# Mutating an antibody against the ribonuclease P protein

The starting design is an antibody Fv that sits across a helix and the neighboring strands of its target, the ribonuclease P protein component from Desulfobulbaceae. Every structure and outcome here is a computer prediction, untested by experiment.

Target sequence: MLRVTGEFQAVYKAGARYRGNGLTLIILANDLEYSRLGISVSRKVGNAVRRNRIKRLIRETFRLNRELFPHGADVVWAIRPDFNIDNLLDMKRCAAKALAMQSGRRHVSVRATKKNV

Starting design: VH: QVQLVQSGAEVKKPGSSVKVSCKASGYTSDDDDISWVRQAPGQGLEYLGIIFLLIDHTNYNEKFKGRVTITADKSTSTAYMELSSLRSEDTAVYYCARELYGYGEPGSEDLVWGQGTMVTVSS VL: DVVMTQSPLSLPVTLGQPASISCRSSQSLRKSILNKLFYWFQQRPGQSPRRLIYKGSNRASGVPDRFSGSGSGTDFTLKISRVEAEDVGVYYCMQNSQGQDTFGQGTKLEIK

The two are predicted to dock like this:
Amino acid sequence: MLRVTGEFQAVYKAGARYRGNGLTLIILANDLEYSRLGISVSRKVGNAVRRNRIKRLIRETFRLNRELFPHGADVVWAIRPDFNIDNLLDMKRCAAKALAMQSGRRHVSVRATKKNV
Amino acid sequence: QVQLVQSGAEVKKPGSSVKVSCKASGYTSDDDDISWVRQAPGQGLEYLGIIFLLIDHTNYNEKFKGRVTITADKSTSTAYMELSSLRSEDTAVYYCARELYGYGEPGSEDLVWGQGTMVTVSS
Amino acid sequence: DVVMTQSPLSLPVTLGQPASISCRSSQSLRKSILNKLFYWFQQRPGQSPRRLIYKGSNRASGVPDRFSGSGSGTDFTLKISRVEAEDVGVYYCMQNSQGQDTFGQGTKLEIK
């Protein structure tokens, strides 16, 4: 498990982002022989009981589906306010779908207006 | 192209506070990071802090912890930095910088800077 | 906690010649962090800073290939293979391995 603010910040700043419906996975290679799990659940998702249930669901999904994630990586699950998954199968499917989608760090460039408008 | 426009120059007295705004135009994401950096006249760059919009979390340089507050309004794409208990050594140009993240598009890492806001602290 | 020390602080260079700027961290940076959270910035006279090198050795968009970054452990280098007039300015290294962004003190590159 990721434990300290500096470790979370490193993943947020440098990790590859994989966006899914209601969650974002952020993955950064580490220098360890094992992967570590980090969990961030938005307070806007619900009360402490609901947030803790979501955290348990994430831990179980990660534990049971290690093959979906790189070895030797810090994996952060950032849960957004629109998150609505309540079971292991759908959580696995959401994570797998996010990882399959192309993503990266970039700005969306809006081309300048045409010179001959 | 994302552009960051900061609020105008300010002249402040010691002991007061200043709040600098940083408004983004163009496509932005609620996954972006916004950091604040300052530069005293003739000096190097000094980090103040960062807000991670994805998780609504701030981190501050320990030197300024207690005097700096960074906030953001996602609905207006505007970040704010407030520095309290101003001293003459706080005279500097204050910059915001925004790390851009896009959905579903591969790309290079991009960091966009505001134009800078001169804050002068004098009696 | 991590202090970044640059050398030289002033670097006069003849146009068309190579330039090299060193940056040393006070603590050895974790290899996985090194390649991800080490940066070089350029500030031309009168302008906002811009990022030249991100995540250790990657050139930012629009940065010419005459710029390159390398290094590991505590020692990092920015190289300019052939200095051009537009390269005048101050260069900063920066790292974030402990949750705190720290800049080197800057290297002023000028044309002799």

Numbering is sequential along each chain, with antibody residues marked VH or VL. On the target helix, VH Phe52 rests against Gln9, Tyr12 and Lys13, VL Leu37 covers Ala10 and Ala14, and VL Asp101 forms a salt bridge with Lys13. Along the target strands, VH Asp31 pairs with Arg19, while VH Leu54 lies against Thr24 and Ala78.

## VL arginine 30 to phenylalanine

Mutating VL arginine 30 to phenylalanine is predicted to be deleterious. The arginine sits near target Arg36, so replacing it removes a possible repulsion. However, the phenylalanine only grazes target Asp31, and the antibody shifts. A new hydrogen bond from VH Ser29 to target Arg19 is apparently too little compensation for a ring with almost nothing to rest on.

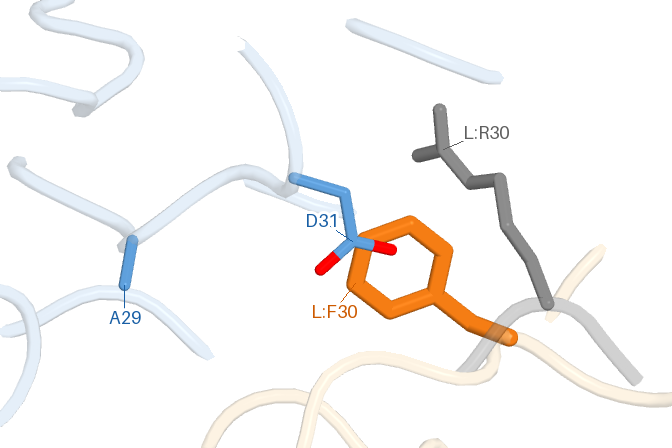
VL arginine 30 to phenylalanine near target Ala29 and Asp31, with the old binder laid onto the new pose, the old side chain gray, the new one orange and target residues blue. These views use one predicted model apiece and draw its polar contacts as dashes; some don't hold up in repeat predictions, and the text doesn't count them.

## VH glutamate 105 to glutamine

With VH glutamate 105 to glutamine, computed binding holds about steady. The glutamate's salt bridge to target Arg106 disappears, and in a shifted pose the glutamine just brushes target Gln102. That bridge seems to contribute little.

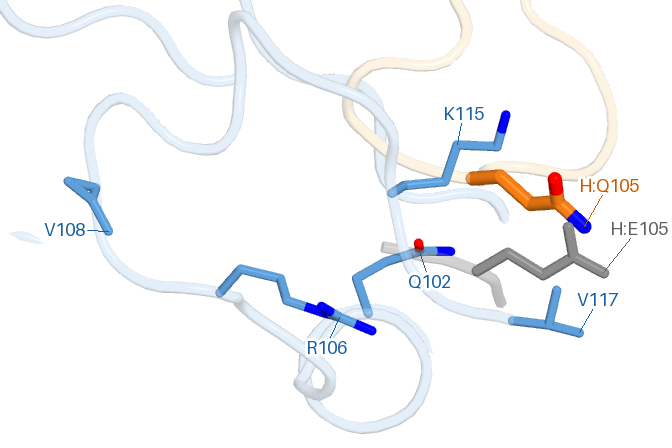
VH glutamate 105 to glutamine, with target Gln102, Arg106 and Val108.

## VH aspartate 31 to tyrosine

Computed binding goes down sharply with VH aspartate 31 to tyrosine. The aspartate makes a salt bridge to target Arg19 and a backbone hydrogen bond to target Arg17, whereas the mutant cannot be placed reliably. A small acid probably suits this basic patch much better than a bulky, neutral ring.

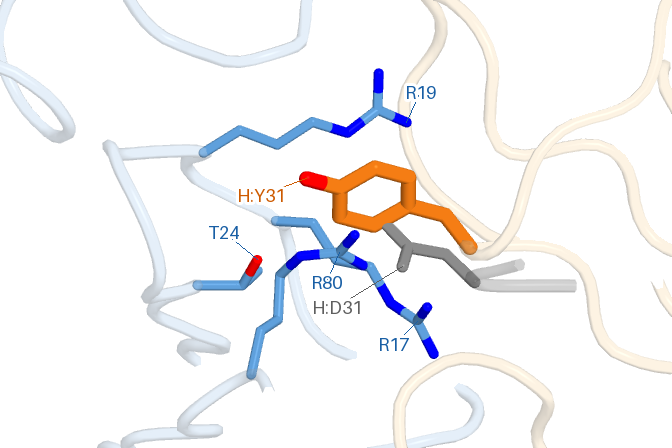
VH aspartate 31 to tyrosine, with target Arg17, Arg19, Thr24 and Arg80.

## VH isoleucine 55 to tyrosine, tyrosine 103 to serine and proline 106 to glycine, with VL arginine 30 to phenylalanine

Together, these four mutations are predicted to be strongly deleterious. Beforehand, VH Ile55 contacts target Tyr12 and Ser40, VH Tyr103 leans on target Arg19, VH Pro106 skims target Arg106, and VL Arg30 lies near target Arg36. Afterward the pose is uncertain. The VL mutation is unfavorable alone, but this larger loss cannot be assigned to any single change.

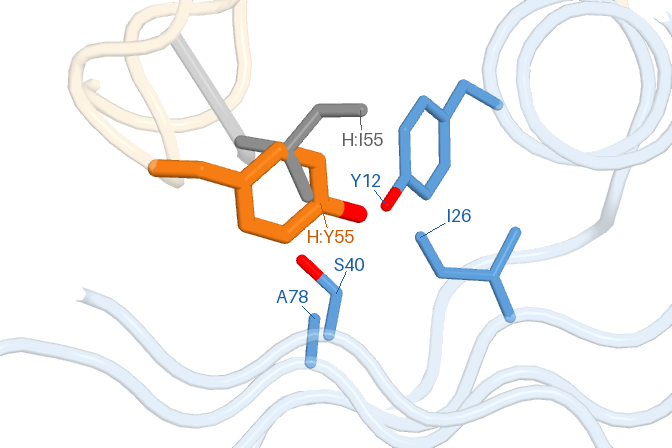
VH isoleucine 55 to tyrosine, with target Tyr12, Ile26, Ser40 and Ala78.

## VL glycine 99 to tyrosine

Changing VL glycine 99 to tyrosine sends computed binding down. The glycine backbone hydrogen-bonds to target Gln9, and the tyrosine design has no dependable pose. A large ring may be hard to accommodate so close to the helix.

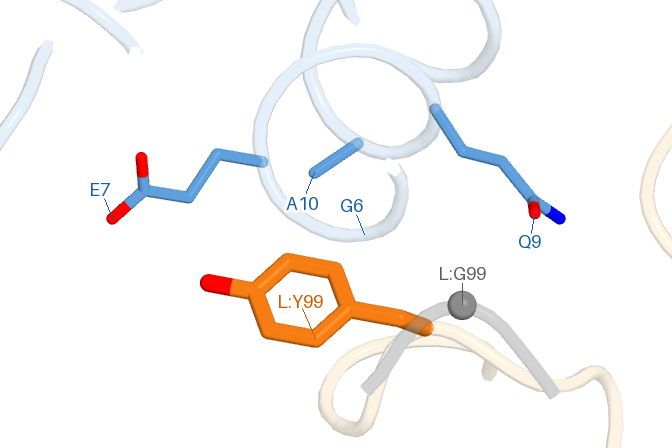
VL glycine 99 to tyrosine, with target Gly6, Glu7, Gln9 and Ala10.

## VH phenylalanine 52 to isoleucine

VH phenylalanine 52 to isoleucine is predicted to be highly deleterious. The ring spans target Gln9, Tyr12 and Lys13, and with isoleucine the antibody's placement becomes unclear. Shorter and branched near the backbone, isoleucine may lack the reach or shape for this surface.

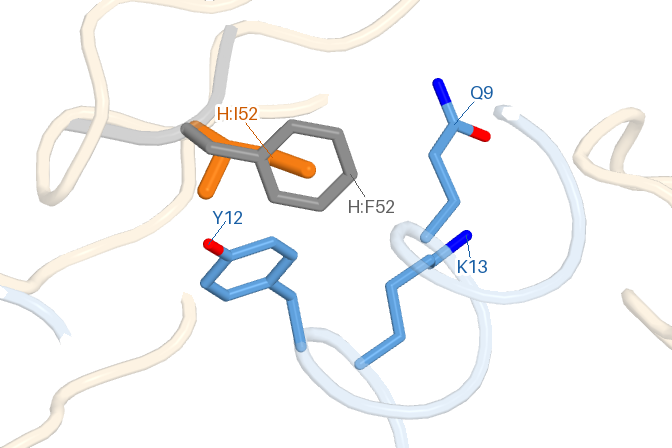
VH phenylalanine 52 to isoleucine, with target Gln9, Tyr12 and Lys13.

## VH asparagine 59 to histidine

The prediction for VH asparagine 59 to histidine is neutral. Although the pose moves, both polar side chains lie against target Gln9, suggesting that they do much the same job.

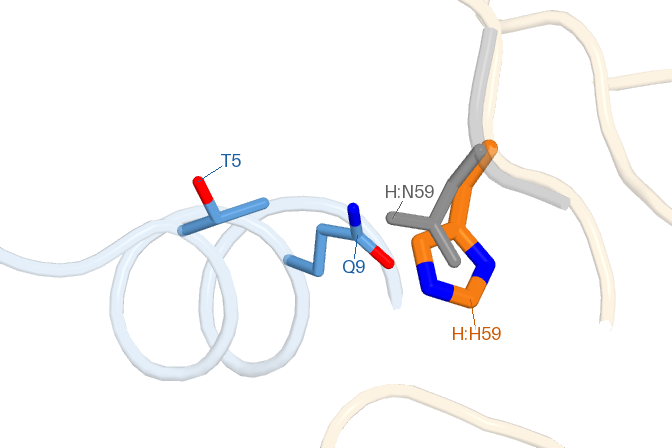
VH asparagine 59 to histidine, with target Thr5 and Gln9.

## VH tyrosine 103 to serine

On its own, VH tyrosine 103 to serine leaves computed binding about the same. The ring's contact with target Arg19 is lost, the serine finds no lasting partner, and the antibody repositions. That packing appears dispensable in the starting design.

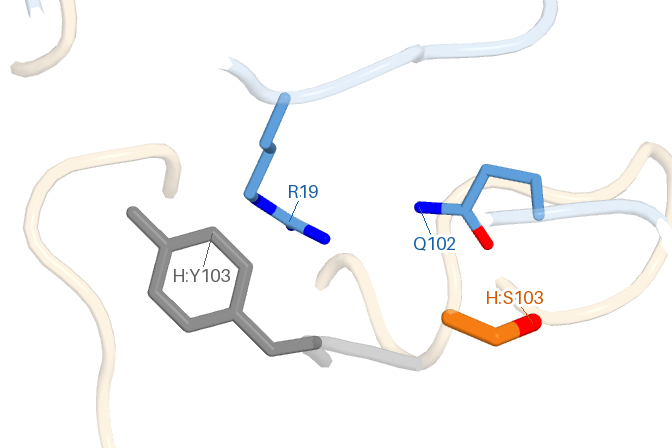
VH tyrosine 103 to serine near target Arg19 and Gln102, with the old binder laid onto the new pose.

## VL serine 32 to threonine

VL serine 32 to threonine is predicted to be neutral. Serine lightly touches target Ala29, Asn30 and Asp31, while threonine hydrogen-bonds to that aspartate. The bond may merely replace one with water. The starting design remains the running best.

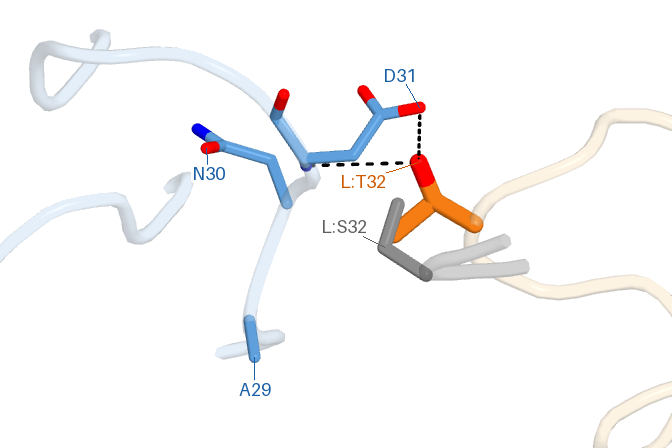
VL serine 32 to threonine, with target Ala29, Asn30 and Asp31.

## VL lysine 55 to proline

Computed binding goes down with VL lysine 55 to proline. The lysine rests on target Ala14, and the mutant's pose is too uncertain to interpret. Proline could both remove that contact and distort the loop by restricting its backbone.

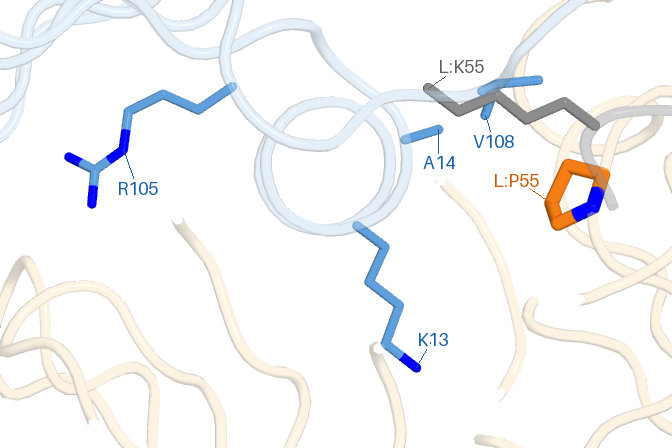
VL lysine 55 to proline, with target Lys13, Ala14, Arg105 and Val108.

## VL aspartate 101 to tyrosine

Mutating VL aspartate 101 to tyrosine is predicted to be beneficial. The salt bridge to target Lys13 becomes a hydrogen bond, and as the pose adjusts, VH Tyr101 also bonds to that lysine. Engaging it from both chains may outweigh the lost charge pair. This design becomes the running best.

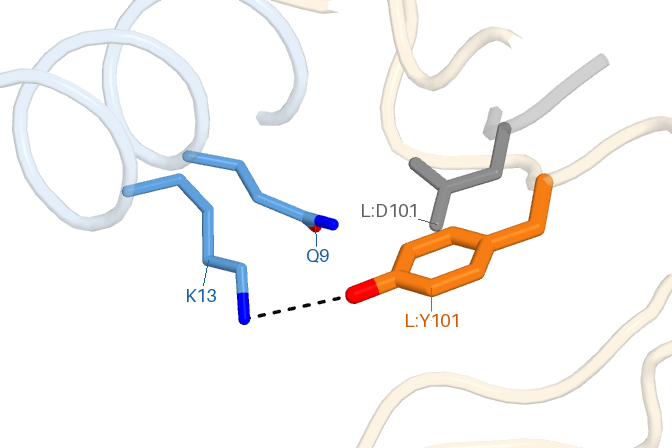
VL aspartate 101 to tyrosine, with target Gln9 and Lys13.

## VL asparagine 96 to phenylalanine

With VL asparagine 96 to phenylalanine, computed binding goes up substantially. The asparagine scarcely reaches target Gln9 and Lys13, whereas the ring packs against both, plausibly covering the hydrocarbon portions of their side chains.

The antibody also resettles. VH His57 gains a hydrogen bond to target Gln9, VL Arg30 a salt bridge to target Asp74, and VL Ser32 a hydrogen bond to the backbone of target Ala29. The mutation joins VL Tyr101 in the running best.

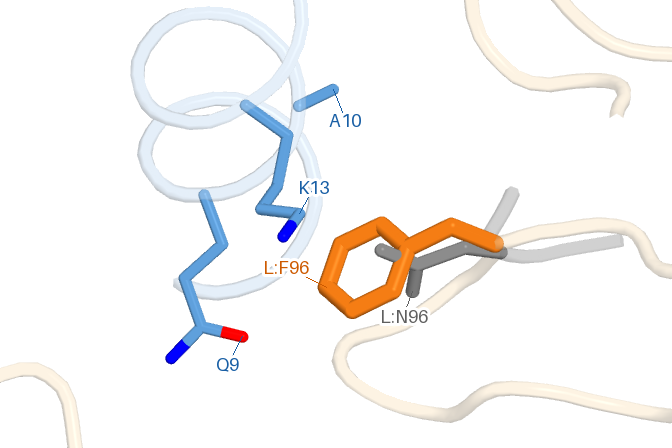
VL asparagine 96 to phenylalanine, with target Gln9, Ala10 and Lys13.

## VH isoleucine 34 to tyrosine, phenylalanine 52 to methionine, aspartate 56 to glutamate and glutamate 109 to threonine

As a group, these four mutations are predicted to be beneficial. Where VH Asp56 only grazes target Ser42, the longer glutamate packs against it and hydrogen-bonds to both Ser42 and the backbone of target Arg43. VH Met52 preserves the ring's contacts with target Gln9 and Tyr12, perhaps because it is long and flexible enough to follow the helix. VH positions 34 and 109 make no sustained target contact before or after.

Elsewhere, VH Ile55 picks up target Phe8, and VL Lys36 leaves target Ala14. No mutation can be credited separately, and all four are carried into the running best.

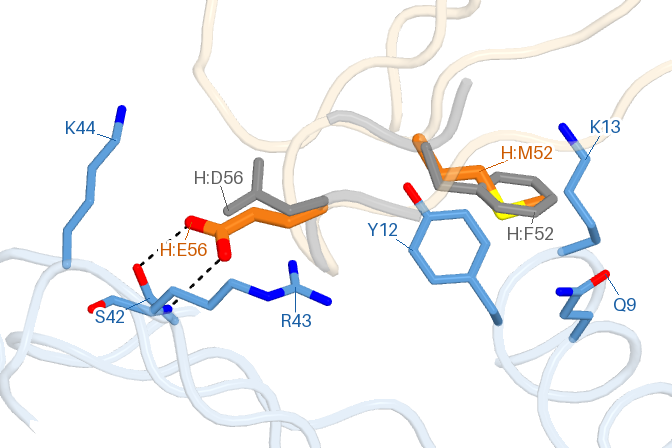
VH phenylalanine 52 to methionine and aspartate 56 to glutamate, with target Gln9, Tyr12, Ser42 and Arg43.

## VL glycine 99 to asparagine

Computed binding is essentially unchanged by VL glycine 99 to asparagine. Glycine now only skims target Gln9, and asparagine packs against it. VH Tyr27 gains contact with target Val110, while VL Lys36 replaces VL Lys55 against target Ala14. A modest side chain seems tolerable here, although the earlier tyrosine sits in a different background. The glycine stays.

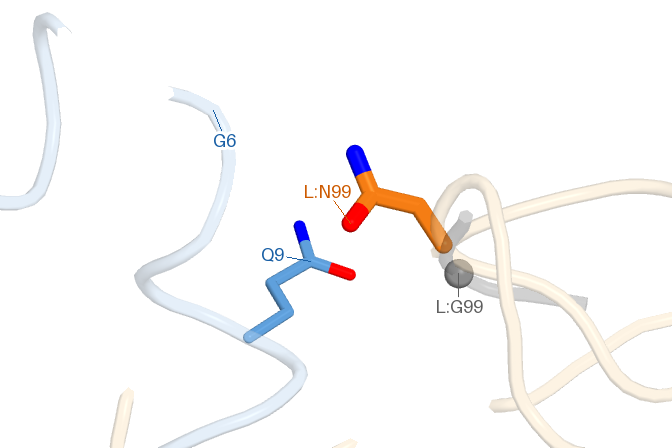
VL glycine 99 to asparagine, with target Gly6 and Gln9.

## VH glutamate 105 to aspartate

VH glutamate 105 to aspartate is predicted to be neutral. The glutamate now lies on target Ala16, while the shorter acid only brushes target Ala16 and Tyr18, and VL Lys36 regains target Ala14. As with glutamine, little seems to depend on this side chain, and the mutation is not kept.

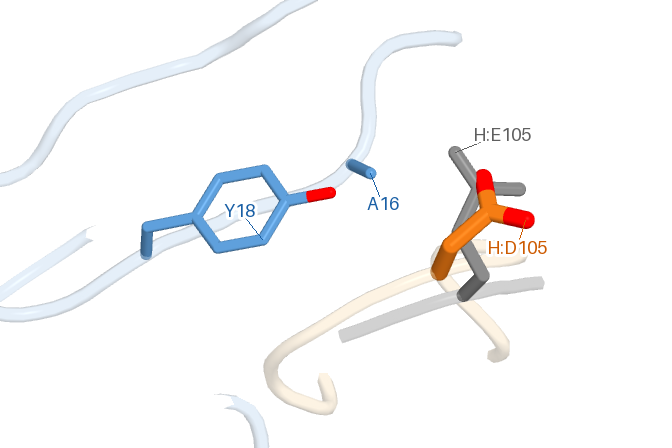
VH glutamate 105 to aspartate, with target Ala16 and Tyr18.

## VH leucine 54 to isoleucine

With VH leucine 54 to isoleucine, computed binding goes down. Both contact target Tyr12, Ala78 and Arg80, but isoleucine misses target Thr24, and VH Tyr103 loses a hydrogen bond to target Arg19. Since the two side chains are isomers, the position of the branch probably matters. The leucine stays.

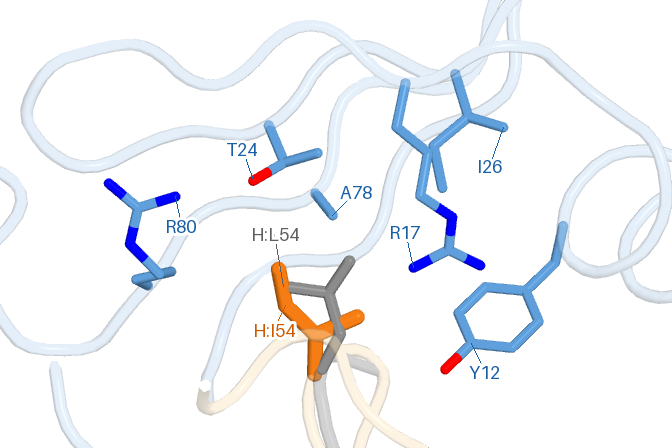
VH leucine 54 to isoleucine, with target Tyr12, Thr24, Ala78 and Arg80.

## VH leucine 100 to phenylalanine

Changing VH leucine 100 to phenylalanine is predicted to be neutral. Neither residue consistently touches the target. A shift in pose brings VH Tyr101 against target Lys13 but breaks the bridge between VL Arg30 and target Asp74, effects that may cancel. The running best is unchanged.

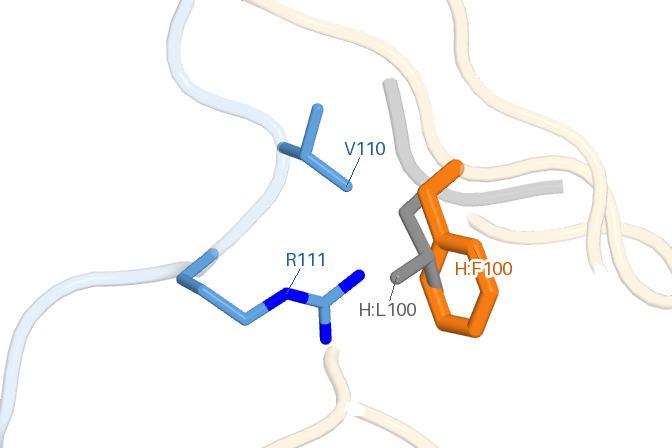
VH leucine 100 to phenylalanine, with target Val110 and Arg111.

## The final design

The best design overall combines VL Phe96 and Tyr101 with VH Tyr34, Met52, Glu56 and Thr109. Its computed binding is far above that of the start, and its interface is predicted with confidence.

Final design: VH: QVQLVQSGAEVKKPGSSVKVSCKASGYTSDDDDYSWVRQAPGQGLEYLGIIMLLIEHTNYNEKFKGRVTITADKSTSTAYMELSSLRSEDTAVYYCARELYGYGEPGSTDLVWGQGTMVTVSS VL: DVVMTQSPLSLPVTLGQPASISCRSSQSLRKSILNKLFYWFQQRPGQSPRRLIYKGSNRASGVPDRFSGSGSGTDFTLKISRVEAEDVGVYYCMQFSQGQYTFGQGTKLEIK

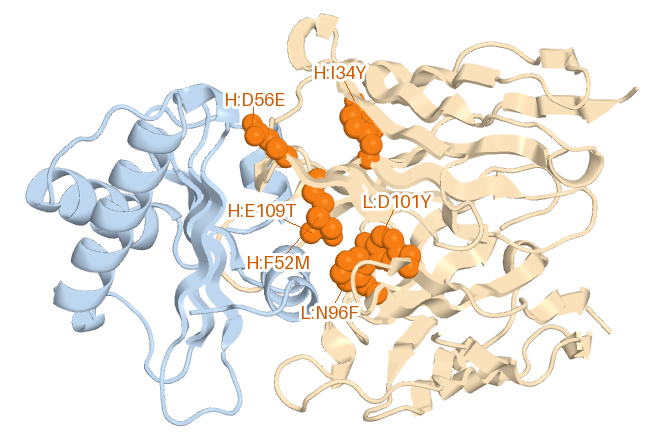
The whole final complex, with the target pale blue, the binder pale orange and side chains that differ from the start as orange spheres.

## What this target wants from a binder

The predictions favor surrounding target Gln9, Tyr12 and Lys13 with both packing and polar partners. The clearest support is for aromatic residues in VL: phenylalanine at 96 for packing, and tyrosine at 101 for hydrogen bonding as well. In the final model, VH Asp33 and Glu99 supply the negative charge around target Lys13. VH position 52 suits phenylalanine or, in the combination tried, methionine.

Along the strands, the predictions favor a small acid at VH 31, facing target Arg19, and leucine at VH 54. VH Ile55 extends the hydrophobic contact and VH Glu56 reaches target Ser42 and Arg43, though neither position is tested alone. VH 59, 103 and 105 and VL 32 tolerate the substitutions tried singly.

The changes to avoid are isoleucine at VH 52 or 54, tyrosine at VH 31 or VL 99, phenylalanine at VL 30 and proline at VL 55. Added bulk appears to help predicted binding where it can settle against the helix without displacing a contact that the pose depends on.